Q: The target is a flavin reductase family protein from Actinomycetes, with this sequence: MAIRQPGTVAAPAEVREVLPVDSADPVTTLGFRTLMSGFPSGVAVVCAVDQQQRPHGMTCTSLCSVTVDPPTLLVSLQVASGTLHALRERGSFTLNLLHAQGQGTAELFASRDPDRFGRATWQPSPVVGAPWLTEAAFALAECRVSQLVPVGDHTLVIGAVVNIQQRPDTPLLYGLRQFASWPGHAG

The starting minibinder is: GLVFTVILVDQDGNKKTAEVSELEDGAFQVQEFLYIKNENGELELVHATKPERIEADSAEALKEELLEALLDEWIQDGFFLEKELDADEQ

Computed backbone of the complex, before any changes:
């Protein structure tokens, strides 16, 4: 039985294990998922436009800060993601950091709803023109893609931040396989 | 042999599966597969995890643990549970 590989990406390098493999039990995928479920994060929606100007967006928690000079962040996206393909074609994307009442928007952009951009309040962002979720996001980062690094079934998207819009608000949290609110938020 | 399969789909109808088989010594093997739609709308395999050995009290206990662990997939990868198939449904 032949497995057909699409010709979309050839990974140039794999993450290499630095420990003596033969002397240790391997980390299981179940064990790794359990580890990461205990690491709470904020929640973002990554957005891009494709070459036909169609909007794409997906909910994501894999954001991290890389360095401040130049201002650089990354997100990790599944190779199957239509949002990844759009940002690869356009070289740009937005990050929409969701506020505490944005759970419905997080769920919408992690769903198959074909009308997700019709159900969200959004506009093109002022610099890169990708979707800005003006109601659900308390902060927007507009990014140009500086590097794409394949890692297994994911791609690390390294983005140079070229514009920011933000206001004070309480962020939406996710961890322990559930959404949460920032505890002790009393003035 | 194959005991069950968990099927997840994303926004665009791409598919991820986790296949679980019972080994001769009573442990289990889990392997995950990623399928992406080509331009004709047909799913093509693009990635497979390394098969891994997992010990569990039963296939039912392993399924419960696997389904719980996969709850994060929808927010991590954009893949959400579509269905589960037992071996006799394959």
């Amino acid at each position: 039985m032949a497995i057909r590989q699409p010709g979309t990406v050839a990974a140039p390098a794999e993450v290499r294990e630095v420990l003596p493999v033969d002397s240790a039990d391997p980390v299981t995928t179940l064990g790794f998922r359990t580890l990461m479920s205990g690491f709470p994060s904020g929640v973002a929606v990554v957005c891009a436009v494709d070459q036909q100007q169609r909007p794409h967006g997906m909910t994501c928690t894999s954001l991290c800060s890389v360095t401040v000079d130049p201002p650089t962040l990354l997100v990790s996206l599944q190779v199957a993601s239509g949002t990844l393909h759009a940002l690869r074609e356009r070289g740009s994307f937005t990050l929409n950091l969701l506020h505490a009442q944005g759970q419905g928007t997080a769920e919408l952009f992690a769903s198959r709803d074909p009308d997700r951009f019709g159900r969200a309040t959004w506009q093109p962002s002022p610099v890169v023109g990708a979707p800005w979720l003006t109601e659900a996001a308390f902060a927007l980062a507009e990014c140009r893609v500086s590097q794409l690094v394949p890692v297994g079934d994911h791609t690390l998207v390294i983005g140079a931040v070229v514009n920011i819009q933000q206001r004070p608000d309480t962020p939406l949290l996710y961890g322990l396989r559930q959404f949460a609110s920032w505890p002790g938020h009393a003035g | 042999g194959l005991v069950f399969t968990v099927i997840l789909v994303d926004q665009d109808g791409n598919k991820k599966t986790a296949e679980v088989s019972e080994l001769e010594d009573g442990a289990f093997q889990v392997q995950e597969f990623l399928y992406i739609k080509n331009e004709n709308g047909e799913l093509e395999l693009v990635h497979a995890t390394k098969p891994e050995r997992i010990e569990a009290d039963s296939a039912e206990a392993l399924k419960e643990e696997l389904l719980e662990a996969l709850l994060d997939e929808w927010i991590q990868d954009g893949f959400f549970l579509e269905k589960e198939l037992d071996a006799d449904e394959q």

A: All structures and binding outcomes here are model predictions, and experiments might show something different.

Q: What happens with lysine in place of Gln76, a residue in the binder's helix that hydrogen-bonds to the target's Thr61?

A: The variant ranks higher and becomes the current lead. Lys76 only grazes the target's Met36, Phe39 and Thr61, while the binder's Asp72 gains packing against the target's Tyr174. These contacts explain little, though a positive charge may suit the acidic residues nearby on the helix.

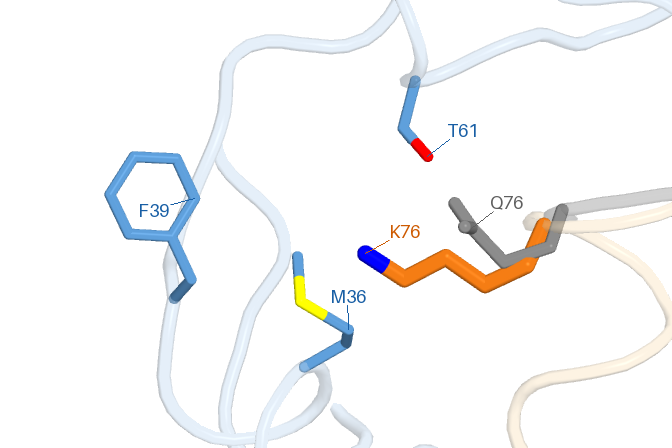
Lysine (orange) in place of Gln76 (gray), with the target's Met36, Phe39 and Thr61 in blue. Here and below, any dashes link polar atoms that lie close in one sampled model; the text goes by what most predictions agree on, which may be fewer bonds.

Q: How about glutamate in place of Leu70, leucine in place of Ile75 and glutamate in place of Phe80? On the target, the helix residue Leu70 touches Arg33, Ile75 meets Thr59, Thr61, Tyr174 and Phe179, and the strand residue Phe80 meets Ser111 and Arg112.

A: This combination ranks lower. Glu80 forms a salt bridge with the target's Arg112, but Glu70 has no lasting partner and Leu75 loses both threonines. Lost packing may outweigh the new charge pair, though no single mutation can be blamed.

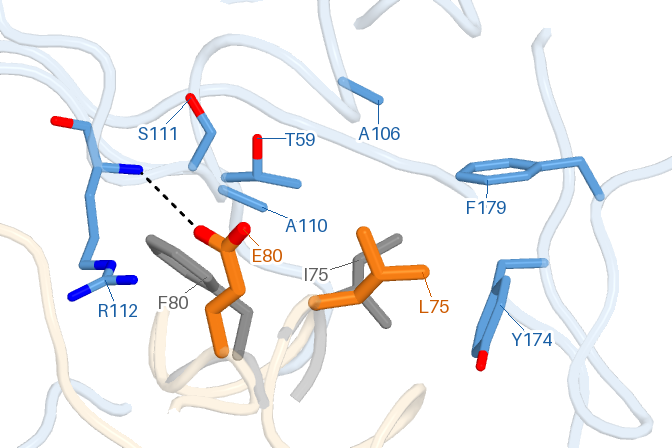
Leucine in place of Ile75 and glutamate in place of Phe80, with the target's Thr59, Arg112, Tyr174 and Phe179.

Q: What about asparagine in place of Asp10, aspartate in place of Glu52 and lysine in place of Leu71? The strand residue Asp10 brushes the target's Ala80 and Arg112, Glu52 on another strand holds its Thr28 and Thr29, and the helix's Leu71 rests against its Arg177.

A: Together they rank higher, and all three join the current lead. Asn10 hydrogen-bonds to the target's Ala80 backbone, Asp52 keeps the bonds to Thr29, and Lys71 makes only glancing contact. The added backbone bond may help, but its effect is not isolated.

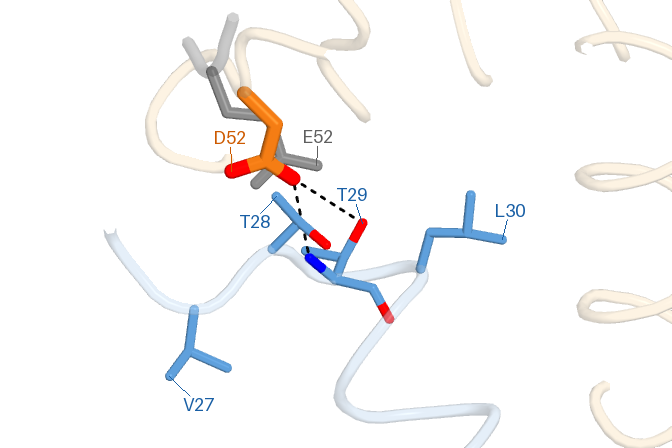
Aspartate in place of Glu52, with the target's Val27 through Leu30.

Q: And glutamine back in place of Lys76, which lightly touches the target's Met36 and Thr61?

A: The reversal ranks lower, so lysine stays. Glutamine recovers its hydrogen bond to the target's Thr61, which suggests that this bond is worth less than whatever lysine provides.

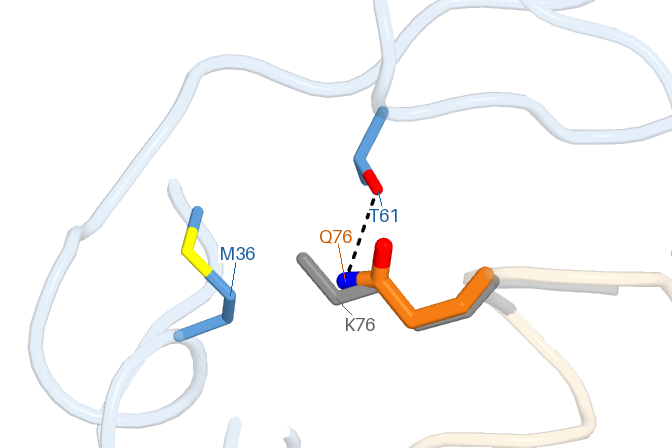
Glutamine in place of Lys76, with the target's Met36 and Thr61.

Q: What comes of phenylalanine in place of Leu34, glutamate in place of Leu70 and arginine in place of Phe80? The strand residue Leu34 lies against the target's Gln78, Leu70 against its Arg33, and Phe80 along its Ala110 to Arg112 loop.

A: The result ranks lower, and the binder shifts. Phe34 adds contact with the target's Asp153 and Glu70 pairs with its Arg33, but Arg80 hardly reaches the loop. The binder's Asn10 and Gln11 each lose a backbone bond as well. A looser hold on these parts of the target may be the cost.

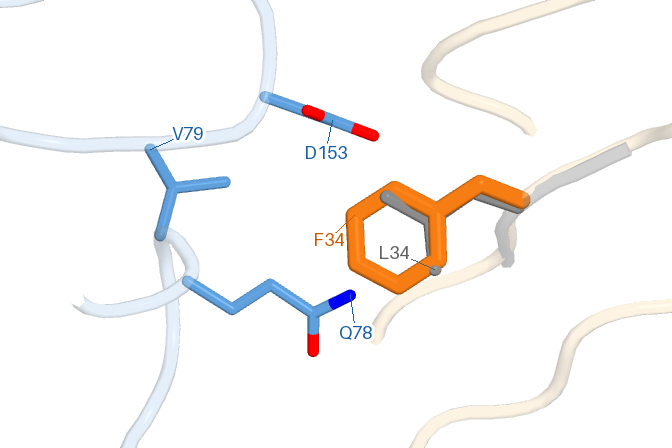
Phenylalanine in place of Leu34 near the target's Gln78, Val79 and Asp153, with the old binder overlaid on the new pose.

Q: How does tryptophan in place of Ile75 fare? The isoleucine nestles among the target's Val43, Thr59, Thr61, Tyr174 and Phe179.

A: It ranks lower. Tryptophan reaches the target's Glu107 and Ala110 and hydrogen-bonds to Tyr174, but the binder moves, and its Glu68 and Asp72 lose interactions with the target's Arg177. The large ring probably fits only by displacing the helix.

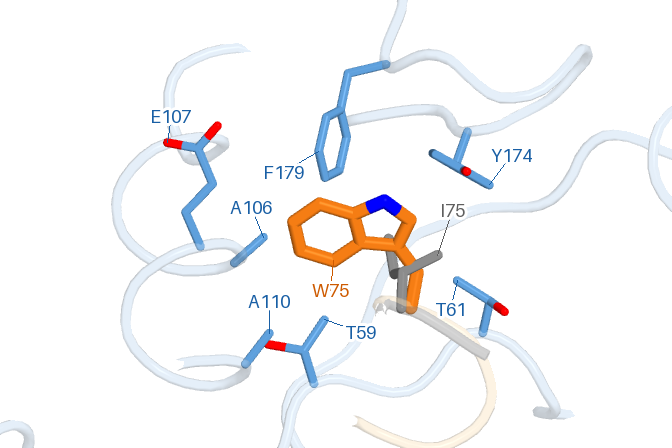
Tryptophan in place of Ile75, with the target's Thr59, Thr61, Glu107, Tyr174 and Phe179.

Q: Consider glutamate in place of Gln11, alanine in place of Trp74 and asparagine in place of Asp77. From a loop, Gln11 bonds to the target's Arg116 and the backbone of Gly57 and Phe109. From the helix, Trp74 covers the target's Glu107, Ala110 and Phe179, and Asp77 contacts its Gln78 and His154.

A: This ranks about level, and the current lead stays. Glu11 trades the backbone bonds for a salt bridge to the target's Arg116, Ala74 scarcely touches Ala110, and Asn77 keeps the hydrogen bond to His154. The mutations could each be neutral, or their effects could cancel.

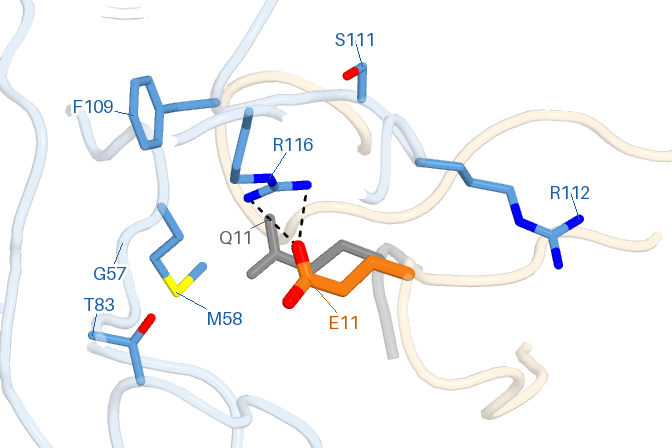
Glutamate in place of Gln11, with the target's Gly57, Phe109 and Arg116.

Q: What about threonine in place of Glu32, a strand residue that hydrogen-bonds to the target's Thr29 and forms a salt bridge with its Arg33?

A: That variant ranks far lower. Short and uncharged, threonine keeps neither interaction. New contacts elsewhere, with the target's Val15 and Arg16, do not compensate, so the acid's reach to Thr29 and Arg33 appears important.

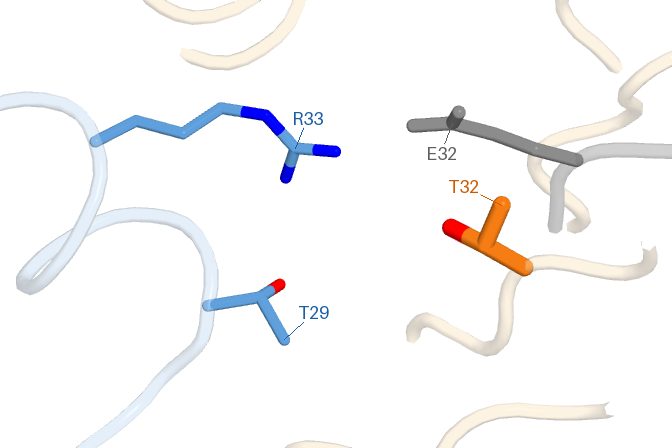
Threonine in place of Glu32, with the target's Thr29 and Arg33.

Q: And isoleucine in place of Lys50, a loop residue that just brushes the target's Pro26?

A: It ranks far lower, with the binder docked differently. Ile50 now lies against the target's Thr59, Tyr174 and Phe179, where the current lead puts Ile75. An exposed hydrophobic side chain may compete for that patch and encourage a poorer arrangement.

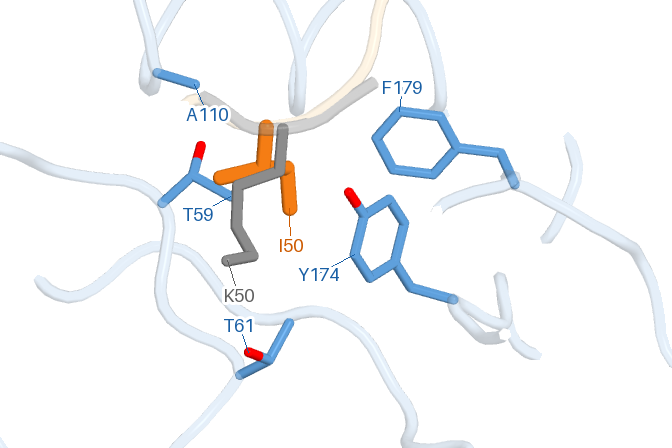
Isoleucine in place of Lys50 near the target's Thr59, Tyr174 and Phe179, with the old binder overlaid on the new pose.

Q: What does phenylalanine in place of Leu70 do, given that the leucine leans on the target's Arg33?

A: The ranking is essentially unchanged, and leucine stays. The ring leans on the same arginine, so either nonpolar side chain seems adequate.

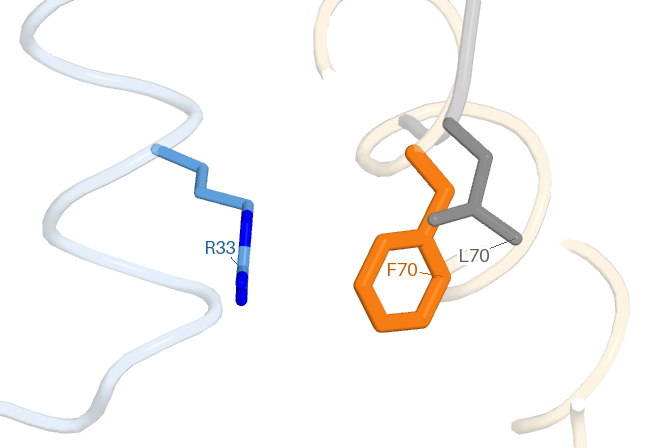
Phenylalanine in place of Leu70, with the target's Arg33.

Q: How about arginine in place of Glu73, the helix residue that forms a salt bridge with the target's Arg33?

A: This one ranks far lower. Two positive side chains now sit together, the binder shifts, and its Glu68 and Asp72 lose bonds to the target's Arg177 and Tyr174. Turning attraction into repulsion probably unsettles the helix.

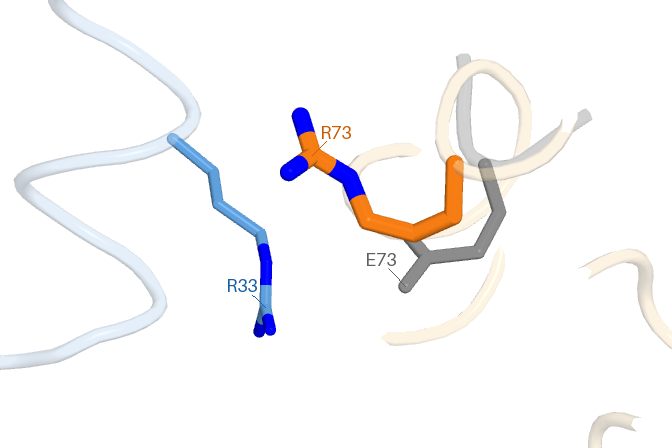
Arginine in place of Glu73, with the target's Arg33.

Q: Take serine in place of Gln11, aspartate in place of Glu68 and lysine in place of Ile75. Gln11 bonds to the target's Gly57, Phe109 and Arg116, the helix's Glu68 pairs with its Arg177, and Ile75 fills the patch by its Tyr174 and Phe179.

A: The variant ranks far lower, and its pose shifts. Ser11 keeps a bond to the target's Arg116 but loses the backbone bonds, Asp68 retains the salt bridge, and Lys75 almost leaves the patch. A charge at that largely nonpolar site is a likely cause, though the other mutations may contribute.

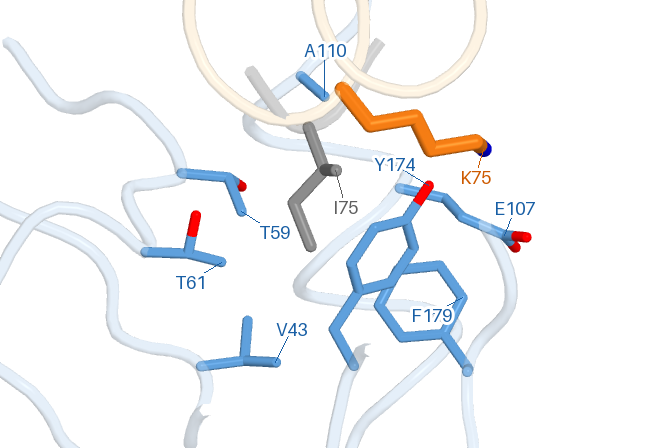
Lysine in place of Ile75, with the target's Val43, Thr59, Thr61, Tyr174 and Phe179.

Q: What happens with glutamate in place of Ile36, a strand residue resting on the target's Val79 and Ala80?

A: It ranks about the same and is not kept. The binder shifts, and Glu36 still touches the target's Ala80 while hydrogen-bonding to its His85. That bond may offset the lost packing on Val79.

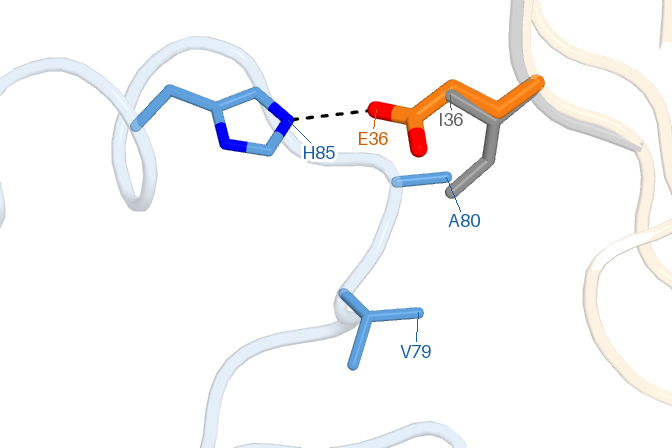
Glutamate in place of Ile36 near the target's Val79, Ala80 and His85, with the old binder overlaid on the new pose.

Q: And phenylalanine in place of Asp12, glutamate in place of Asp52 and lysine in place of Leu70? The loop residue Asp12 bonds to the target's Gly82 backbone, Asp52 bonds to its Thr29, and Leu70 touches its Arg33.

A: Together these rank far lower. Glu52 keeps the bonds to the target's Thr29, but Phe12 merely rests on Gly82, and Lys70 brings a positive charge beside Arg33. The binder's Asn10 and Gln11 also lose their backbone bonds. Repulsion and a disturbed loop are both plausible causes.

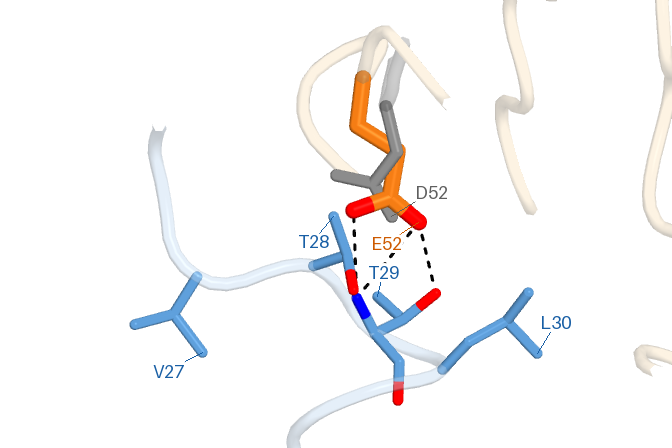
Glutamate in place of Asp52, with the target's Val27 through Leu30.

Q: What about asparagine in place of His47, which sits on a strand against the target's Gly152 and Asp153?

A: The variant roughly ties with the current lead, which stays. Asn47 only skims the target's Asp153, suggesting that the histidine's packing adds little.

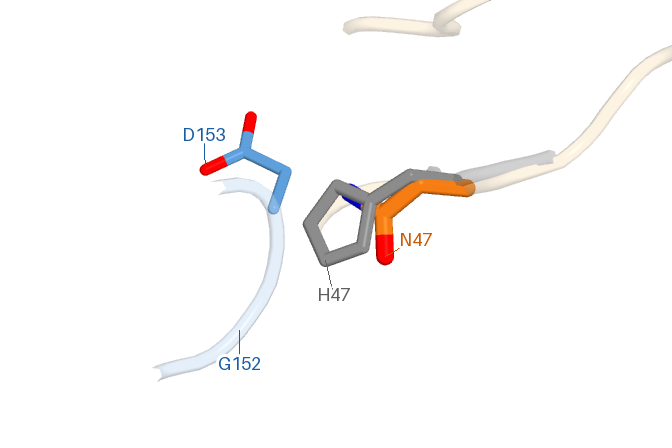
Asparagine in place of His47, with the target's Gly152 and Asp153.

Q: How does alanine in place of Trp74 fare alone? The tryptophan covers the target's Glu107, Ala110 and Phe179.

A: It ranks higher and becomes the current lead. Ala74 makes little contact, and the binder's Glu68 loses its salt bridge, but Lys76 now bonds to the target's Met36 backbone and lies against its Tyr174. Removing bulk may let the helix settle better. This also suggests that the earlier mutations at binder positions 11 and 77, singly or together, cancel this benefit.

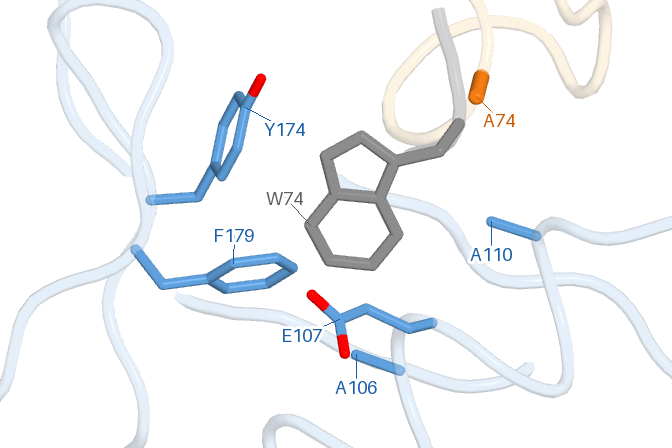
Alanine in place of Trp74, with the target's Glu107, Ala110 and Phe179.

Q: And glutamate in place of Leu43, a strand residue with no consistent target contact?

A: The ranking hardly moves, so leucine stays. Glu43 finds no lasting partner either, as expected for a position outside the interface.

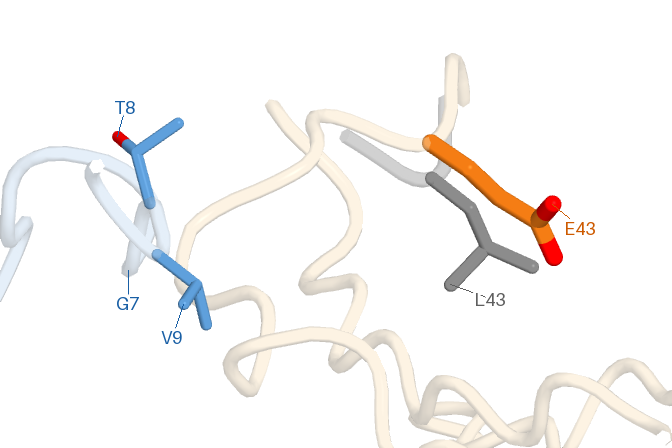
Glutamate in place of Leu43, with the target's Gly7, Thr8 and Val9.

Q: With Ala74 now in the binder, what comes of glutamate in place of Ile36, which still rests on the target's Val79 and Ala80?

A: Again it ranks about level and is not kept. Glu36 touches the target's Ala80 and bonds to its His85, so this position seems to accept either nonpolar packing or a hydrogen bond.

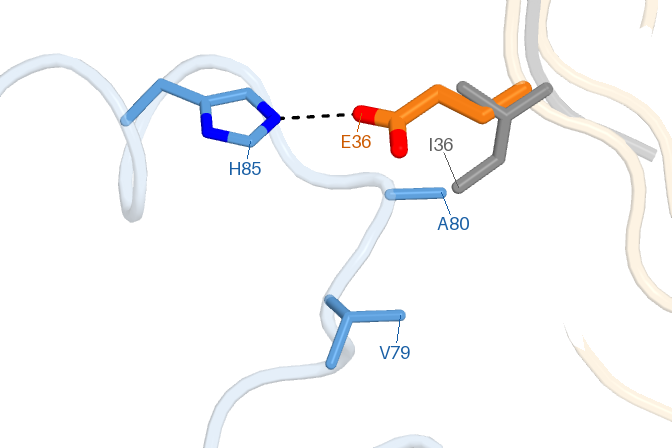
Glutamate in place of Ile36, with the target's Val79, Ala80 and His85.

Q: Which design is best overall?

A: The one carrying Asn10, Asp52, Lys71, Ala74 and Lys76, which ranks far higher than the start and has a confidently predicted interface. Its sequence is: GLVFTVILVNQDGNKKTAEVSELEDGAFQVQEFLYIKNENGELELVHATKPDRIEADSAEALKEELLEALKDEAIKDGFFLEKELDADEQ

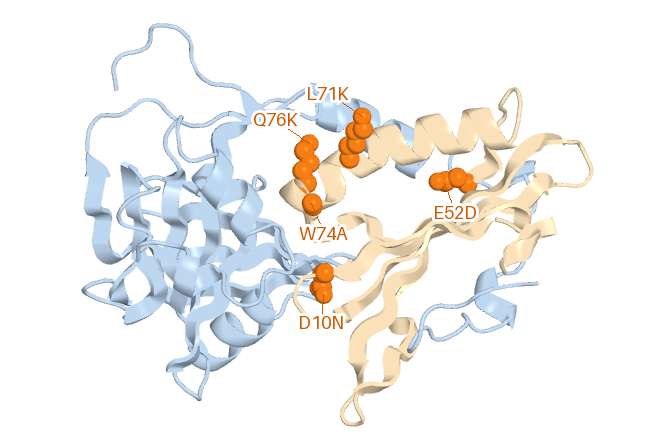
The final complex, with the target pale blue, the binder pale orange and side chains that differ from the start as orange spheres.

Q: What does this target want from a binder?

A: The predictions favor acids at binder positions 32 and 73, both paired with the target's Arg33, with leucine or phenylalanine at 70 against the same arginine. Along the helix they favor isoleucine at 75 for the target's Thr59, Tyr174 and Phe179 patch, alanine over tryptophan at 74, and lysine over glutamine at 76.

Polar residues at binder positions 10 to 12 appear useful for bonding to the target's backbone, as do an acid at 52 for its Thr29 and phenylalanine at 80 for its Ser111 and Arg112, although that evidence comes from combined mutations. Binder positions 36, 43 and 47 tolerate the substitutions considered.

The predictions disfavor positive charge at binder position 73 and probably 70, tryptophan or probably lysine at 75, and an exposed hydrophobic residue at 50 that could draw the binder into another pose.